The starting design is a nanobody directed at a FeoA-like domain-containing ferrous iron transporter protein from Lacticaseibacillus.

Target: MSAMQALIDVRESGAYLLMSVGGSGALRRHLAEMGLVVGKKVTVVQPASKLSGMVIFFQGQRLAISDEIASLLVVRPFAMDADTPAIALADLPLRQAGLIRTIKGDPSLRHRLMDMGLTKGTLVKIHQIAPLGDPIELAVRGYKLSIRKQDAAHVLVTEVTSDGDT

Starting design: QVQLVETGGGLVQPGGSLRLSCTASGFTFSERLMTWYRQAPGKQRELVAVIDPDGDNINYTDSVRGRFTISRDNTKNMVYLQMNSLKPEDTAVYYCNVVGGRSWGQGTQVTVSS

Computed backbone of the complex, before any changes:
């Protein structure tokens, strides 16, 4: 079971998945320039305290995060273990999100999909599905991307919303 | 001077439904991520759901996923929480806010009991 919470409220060190970034549009863009975008993993090294901001490990570096910034980052524990089922992106329901686990297919296909921004550890969401079921429009890293259903079938995701109450 | 007014709570039986509403003012609603929180007696306030300004990025805490739906109407500065298949553990005072907000409304009580 995993609870969604503001990063400032995290009390245990460990790995977390960034689910939402709050704040004004300008501040969200600033955080995005630092690489703090939805779908990224952050590791809490030291929870926030009154004397210092939270310390995280992110992109190979230790960063001190102010209480204000930590309050704008909504996270959940990174609890996607090997037992969590993976489904094809093509089978992800409308308006649902998945975290990319792997991309199958030959090297040419994998390279093309990765060039489109579909890389391991990336959060993708089904934004629209065309009336005939193809193409599928995704929301990825703040932009929209159209993909053929057959290509989406090679992208395996862990449903973020499929963790449910069970 | 953020103001948040939550309504729609009540007493319902397990398996029932409620729709919560939140009217927000004192900030540019259409630019902010909105949340629902809840606080059960003797527990800390917990984040339940979050929705981005466009409604495209929506996230739920695990215990409510599949049962609750957050939505927003930027023309009315309102955020909603549709609560289906309610369970006794959903009993709490429910609050809306912006992500990172420090001002709180009075909340609306949801009680699920047989």
């Amino acid at each position: 079971m995993s609870a969604m919470q503001a990063l400032i409220d995290v009390r245990e060190s460990g790995a977390y998945l960034l689910m939402s970034v709050g704040g004004s549009g300008a501040l969200r863009r600033h955080l995005a320039e630092m690489g703090l975008v939805v779908g990224k993993k952050v590791t809490v090294v030291q929870p926030a305290s009154k004397l210092s901001g939270m310390v995280i490990f992110f992109q190979g570096q230790r960063l001190a995060i102010s209480d204000e910034i930590a309050s704008l980052l909504v996270v959940r524990p990174f609890a996607m273990d090997a037992d969590t089922p993976a489904i094809a992106l093509a089978d992800l329901p409308l308006r649902q999100a998945g975290l990319i686990r792997t991309i199958k297919g030959d090297p040419s296909l994998r390279h093309r999909l990765m060039d489109m921004g579909l890389t391991k550890g990336t959060l993708v969401k089904i934004h629209q599905i065309a009336p005939l079921g193809d193409p599928i429009e995704l929301a990825v890293r703040g932009y929209k991307l159209s993909i053929r259903k057959q290509d989406a079938a090679h992208v395996l995701v862990t449903e973020v919303t499929s963790d449910g109450d069970t | 001077q953020v103001q948040l007014v939550e309504t729609g709570g009540g007493l319902v039986q397990p398996g029932g439904s409620l729709r919560l509403s939140c009217t927000a003012s004192g900030f540019t609603f259409s630019e902010r991520l909105m949340t629902w929180y809840r606080q059960a007696p003797g527990k800390q306030r917990e984040l339940v759901a979050v929705i981005d300004p466009d409604g495209d990025n929506i996230n739920y805490t695990d215990s409510v996923r599949g049962r609750f739906t957050i939505s927003r109407d930027n023309t009315k500065n309102m955020v909603y929480l549709q609560m289906n298949s309610l369970k006794p553990e959903d009993t709490a005072v429910y609050y809306c806010n912006v992500v990172g907000g420090r001002s709180w409304g009075q909340g609306t009580q949801v009680t699920v009991s047989s």

All structures and binding effects here are computed rather than measured, and may be mistaken. Numbering is sequential along each chain, not by an antibody scheme, and mutations always refer to the binder.

The nanobody lies across the target's M19–V21 strand and the following loop. In CDR1, E31, R32 and L33 meet target V21–G23 and R28. In CDR2, N57 and N59 hydrogen-bond to the backbone of target M19. Framework L47, CDR2's V50 and CDR3's V99 cover a hydrophobic patch of target M4, L72 and V74, while framework D62 forms a salt bridge with target R76. This design is the first incumbent, the running best against which a candidate is judged.

## Candidate 1

What does P53W do in CDR2?

Result: Predicted binding is much weaker. The proline only grazes target R28, and with tryptophan no reliable pose emerges. This version of the loop may not accommodate the swap.

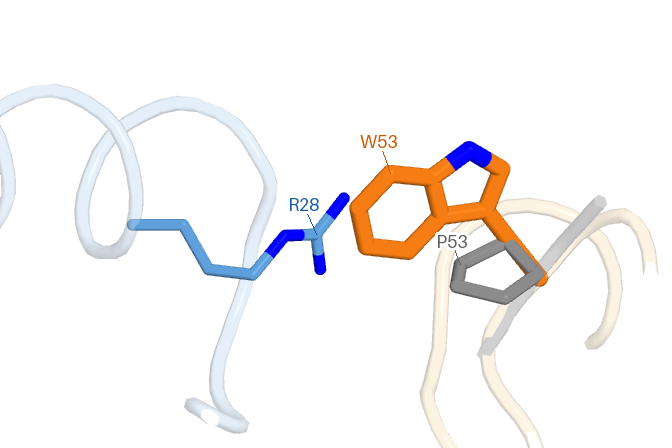
P53W near target R28, laid onto the earlier design's pose, with the old side chain gray, the new orange and target residues blue. Here and below, any dashes link polar atoms that lie close in one sampled model; the text counts only contacts that most of the models share.

## Candidate 2

How do G55L and D56E fare together in CDR2?

Result: The modelled interaction gets weaker. G55 has no lasting contact, and leucine merely brushes target T166. The acid at 56 trades a faint contact with target K125 for faint ones with G142 and D165. Losing glycine's flexibility may matter, but the mutations cannot be separated.

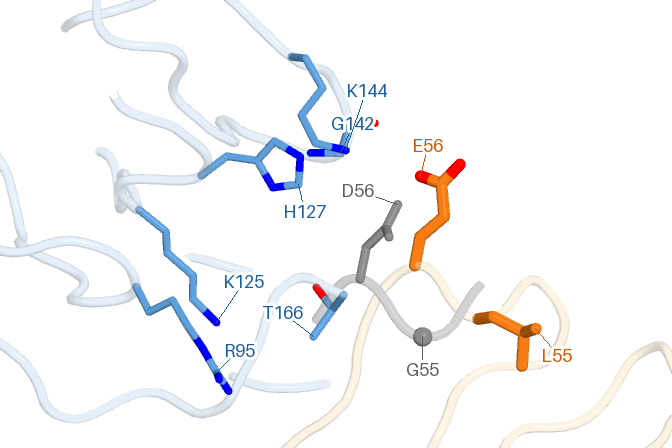
G55L and D56E with target K125, G142 and T166.

## Candidate 3

What follows from N57D in CDR2 with V99L in CDR3?

Result: The pair is predicted to improve binding and becomes the incumbent. Position 57 gives up its hydrogen bond to target M19's backbone and just skims K125. L99 loses target G22 but still packs against L72 and V74, and binder V50 now reaches V74 too. The larger leucine plausibly suits this hydrophobic patch, though neither mutation can claim sole credit.

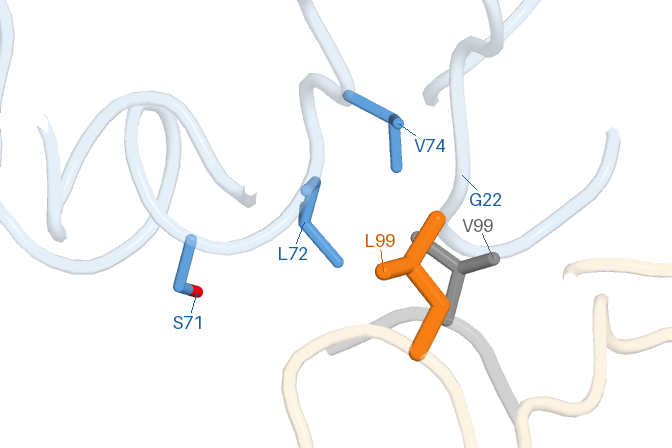
V99L with target G22, S71, L72 and V74.

## Candidate 4

What happens with N59Y in CDR2?

Result: This is expected to be a far weaker binder. N59 packs against target M4 and M19 and hydrogen-bonds to S20 and the M19 backbone. Tyrosine yields no dependable pose, probably because its ring cannot reproduce the small amide's close bonding.

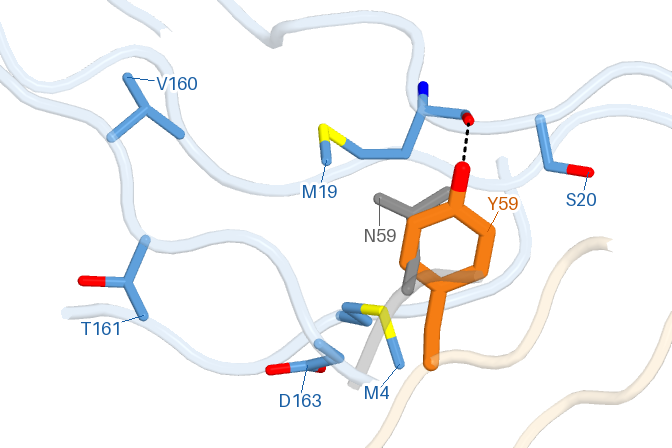
N59Y with target M4, M19 and S20.

## Candidate 5

What about L33Y in CDR1 with R102K in CDR3?

Result: Predicted binding is essentially unchanged, and the incumbent stays. Y33 keeps leucine's contact with target G22, adding packing and a backbone hydrogen bond at V21. K102 drops arginine's slight touch on target E68. Binder R32 and V50 lose contacts with target G23 and V74, respectively, perhaps offsetting the gains.

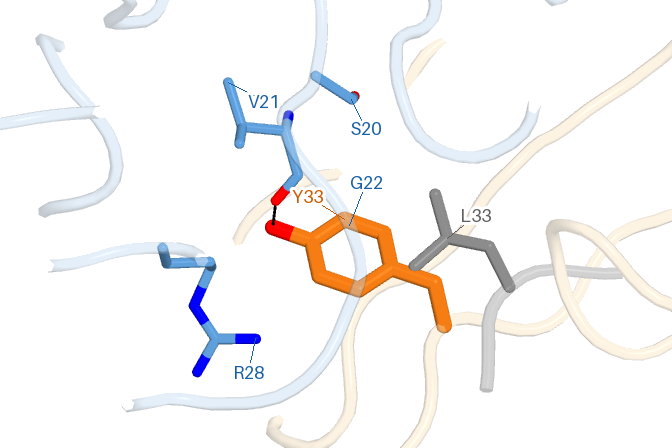
L33Y with target S20, V21, G22 and R28.

## Candidate 6

Where do L33Q and L99H take the design?

Result: The modelled interaction gets much weaker. The leucines rest on target G22 and on L72 and V74, respectively, whereas the candidate has no trustworthy pose. Polar histidine may suit the hydrophobic patch poorly, but glutamine could also be responsible.

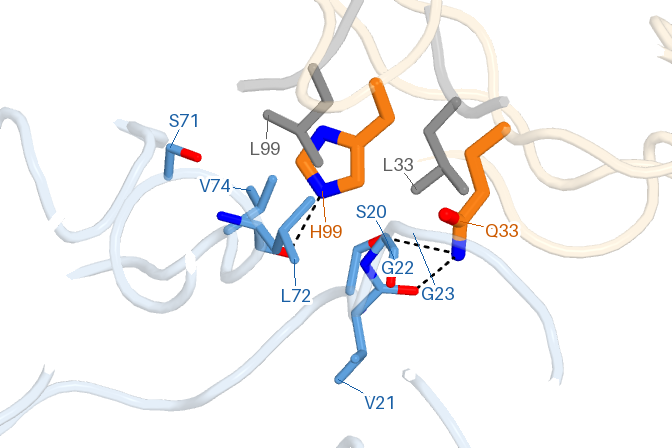
L33Q and L99H with target V21, G22, L72 and V74.

## Candidate 7

How does P53Q in CDR2 combine with G100N in CDR3?

Result: Together they are predicted to impair binding severely, leaving no credible pose. P53 only skims target R28, and G100 target S71 and L72. Such light contacts do not explain the loss; replacing proline and glycine may alter the loops' shapes.

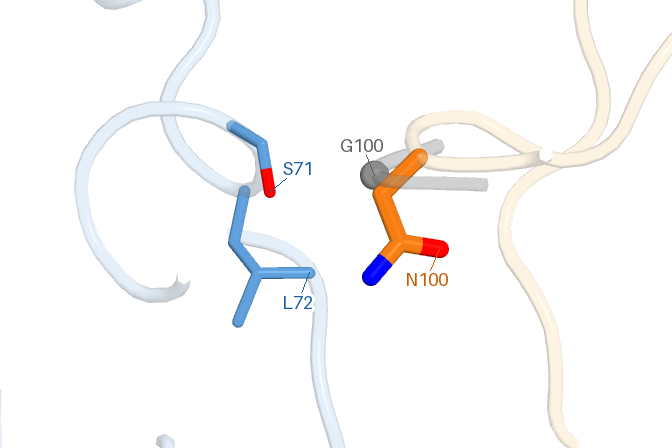
G100N with target S71 and L72.

## Candidate 8

What is the effect of D57Y in CDR2?

Result: Predicted binding is far weaker. Aspartate hardly meets target K125, so there is little contact to lose, yet tyrosine gives no reliable pose. A bulky ring may not fit here.

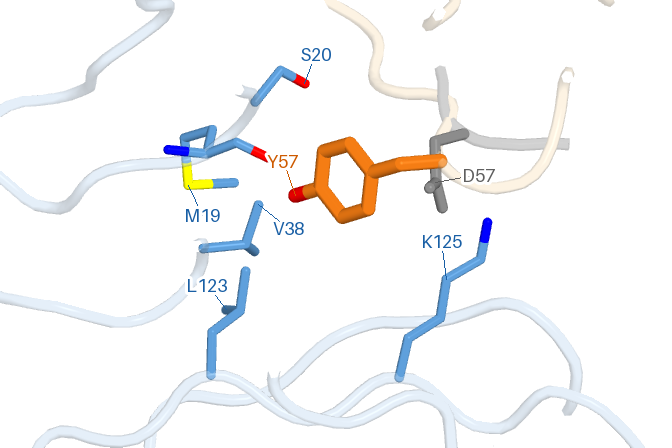
D57Y with target M19, S20 and K125.

## Candidate 9

What does L33N bring to CDR1?

Result: The modelled interaction gets stronger, making this the incumbent. Like leucine, asparagine rests on target G22, but it also hydrogen-bonds to S20 and the V21 backbone. Binder N59 meanwhile switches a hydrogen bond from target S20 to K125. A short amide seems well matched to this strand edge, reaching S20 as tyrosine does not.

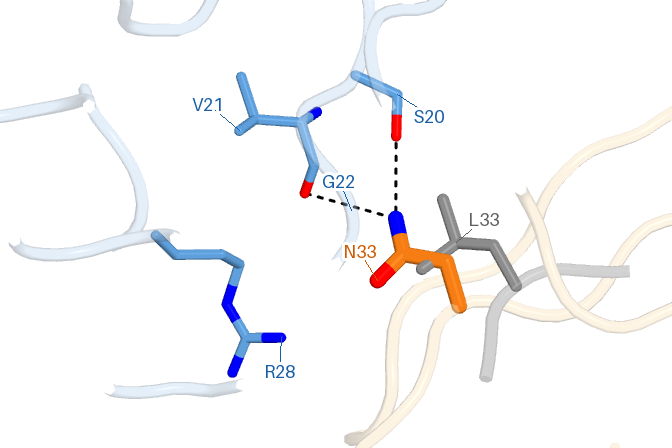
L33N with target S20, V21, G22 and R28.

## Candidate 10

What happens when P53W is paired with D57G?

Result: This candidate is expected to be a stronger binder and takes over as incumbent. W53 packs against target R28, which proline only grazed; aromatic rings often pair well with arginine. Neither aspartate nor glycine at 57 holds a contact. Binder D52 gains a hydrogen bond to target S20, while N59 loses its bond to K125.

The contrast with candidate 1 suggests that context matters. Glycine may let CDR2 adjust around the tryptophan, but positions 33 and 99 also differ.

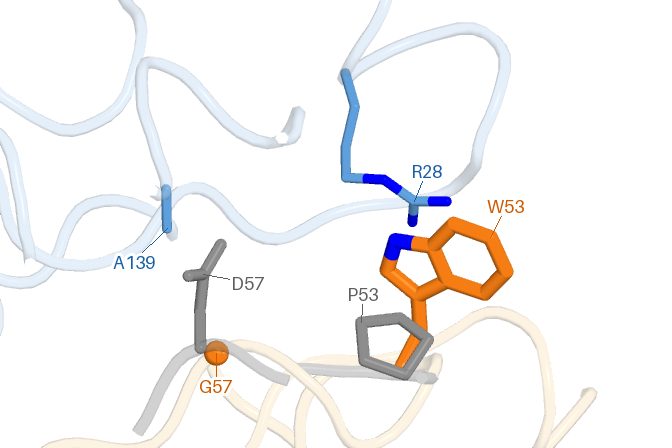
P53W and D57G with target R28 and A139.

## Candidate 11

How do N59L and G100A compare with the incumbent?

Result: Predicted binding is much weaker. L59 packs against target M4 and M19 but loses the hydrogen bond to M19's backbone. A100 presses more closely than glycine on target S71 and L72, while binder V50 loses target M4 and S20. The missing bond is a likely cause, consistent with N59Y, although alanine may contribute.

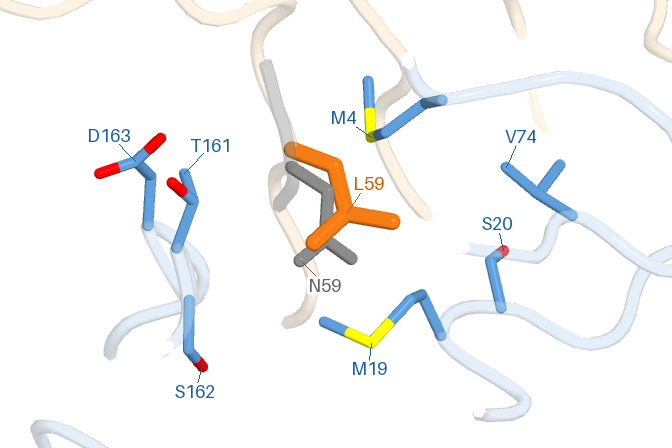
N59L with target M4, M19 and S20.

## Candidate 12

What does W53Q do on its own?

Result: It is predicted to impair binding. Glutamine only brushes target R28, where tryptophan packed, and binder D52 loses its bond to target S20. In this setting, the ring appears to help seat CDR2.

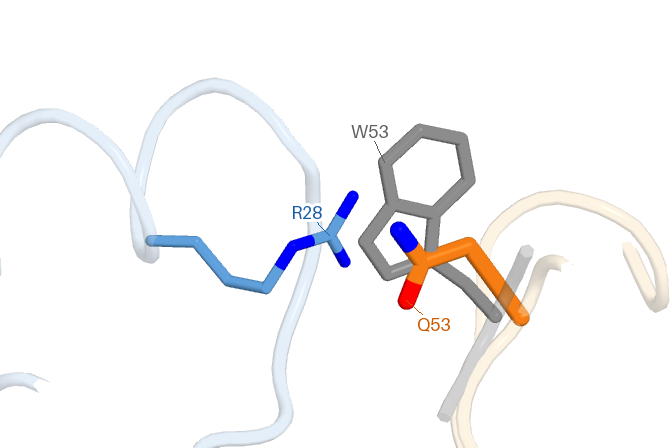
W53Q with target R28.

## Candidate 13

What comes of W53N with L99A?

Result: The modelled interaction gets far weaker. N53 scarcely reaches target R28, and binder D52 again loses target S20. A99 lets go of target V74 and only skims G22 and L72. The drop exceeds that of W53Q, suggesting that position 99 needs hydrophobic bulk, though alanine is not tested alone.

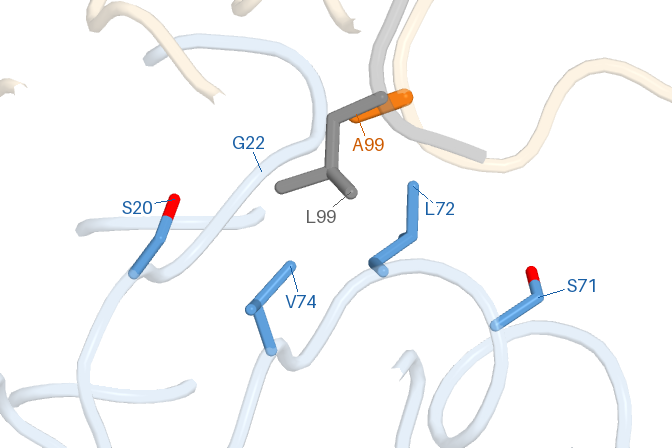
L99A with target G22, L72 and V74.

## Candidate 14

How does the design respond to R32Q in CDR1 and V50Y in CDR2?

Result: A much weaker binder is expected. Q32 only grazes target G23, where arginine packed. Y50 keeps valine's contacts, adds target M19 and V74, and hydrogen-bonds to M19's backbone, while binder N59 loses M19 altogether. Tyrosine may be displacing a better-placed partner, though R32Q could share the blame.

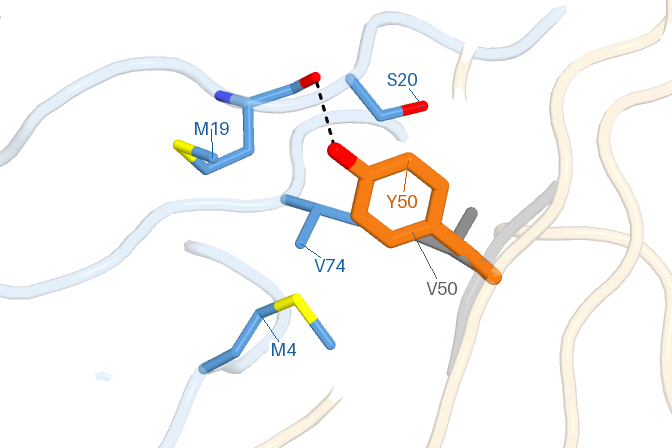
V50Y with target M4, M19, S20 and V74.

## Candidate 15

What does I58L change in CDR2?

Result: Predicted binding stays about the same, so the incumbent remains. Isoleucine brushes target D163, and leucine both S162 and D163, while binder V50 trades target S20 for V74. A conservative swap at the rim seems to matter little.

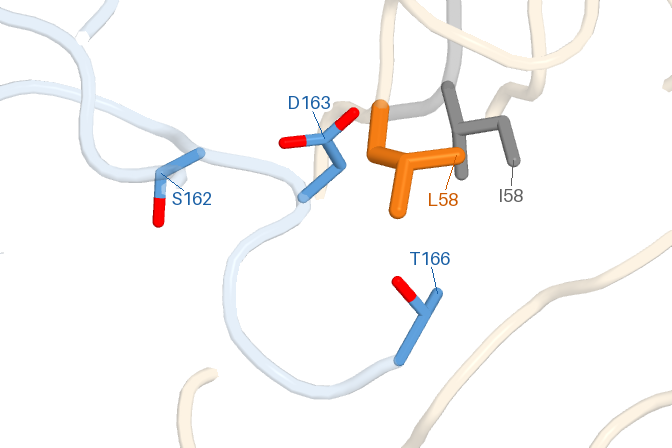
I58L with target S162, D163 and T166.

## What the target wants

The overall best is candidate 10, carrying L33N, P53W, N57G and V99L relative to the start. Its predicted binding is far stronger than the starting design's, and its interface is modelled with confidence.

Final design: QVQLVETGGGLVQPGGSLRLSCTASGFTFSERNMTWYRQAPGKQRELVAVIDWDGDGINYTDSVRGRFTISRDNTKNMVYLQMNSLKPEDTAVYYCNVLGGRSWGQGTQVTVSS

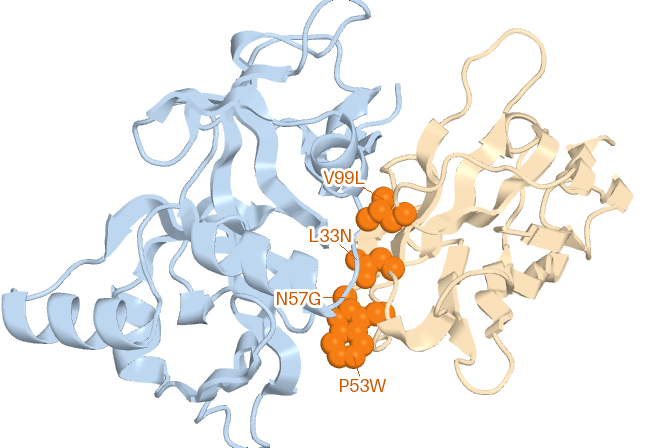
The final complex, with the target pale blue, the binder pale orange and side chains that differ from the start as orange spheres.

The predictions favor short polar side chains along the target's M19–V21 strand: binder N33, D52 and N59 supply the hydrogen bonds. Next to these, they favor aliphatic residues at binder 47, 50 and 99 over target M4, L72 and V74. Tryptophan at 53 suits target R28, at least alongside G57, N33 and L99. Binder R32 on target G23 and D62's salt bridge to target R76 persist, although neither is tested alone.

The predictions argue against tyrosine at 57 or 59 and against trading W53 for an amide. Less certainly, since these mutations come in pairs, they disfavor leucine at 59, tyrosine at 50, alanine or histidine at 99, and replacing G55 or G100. Extra packing is no predicted gain when it comes at the expense of N59's bond to the target strand.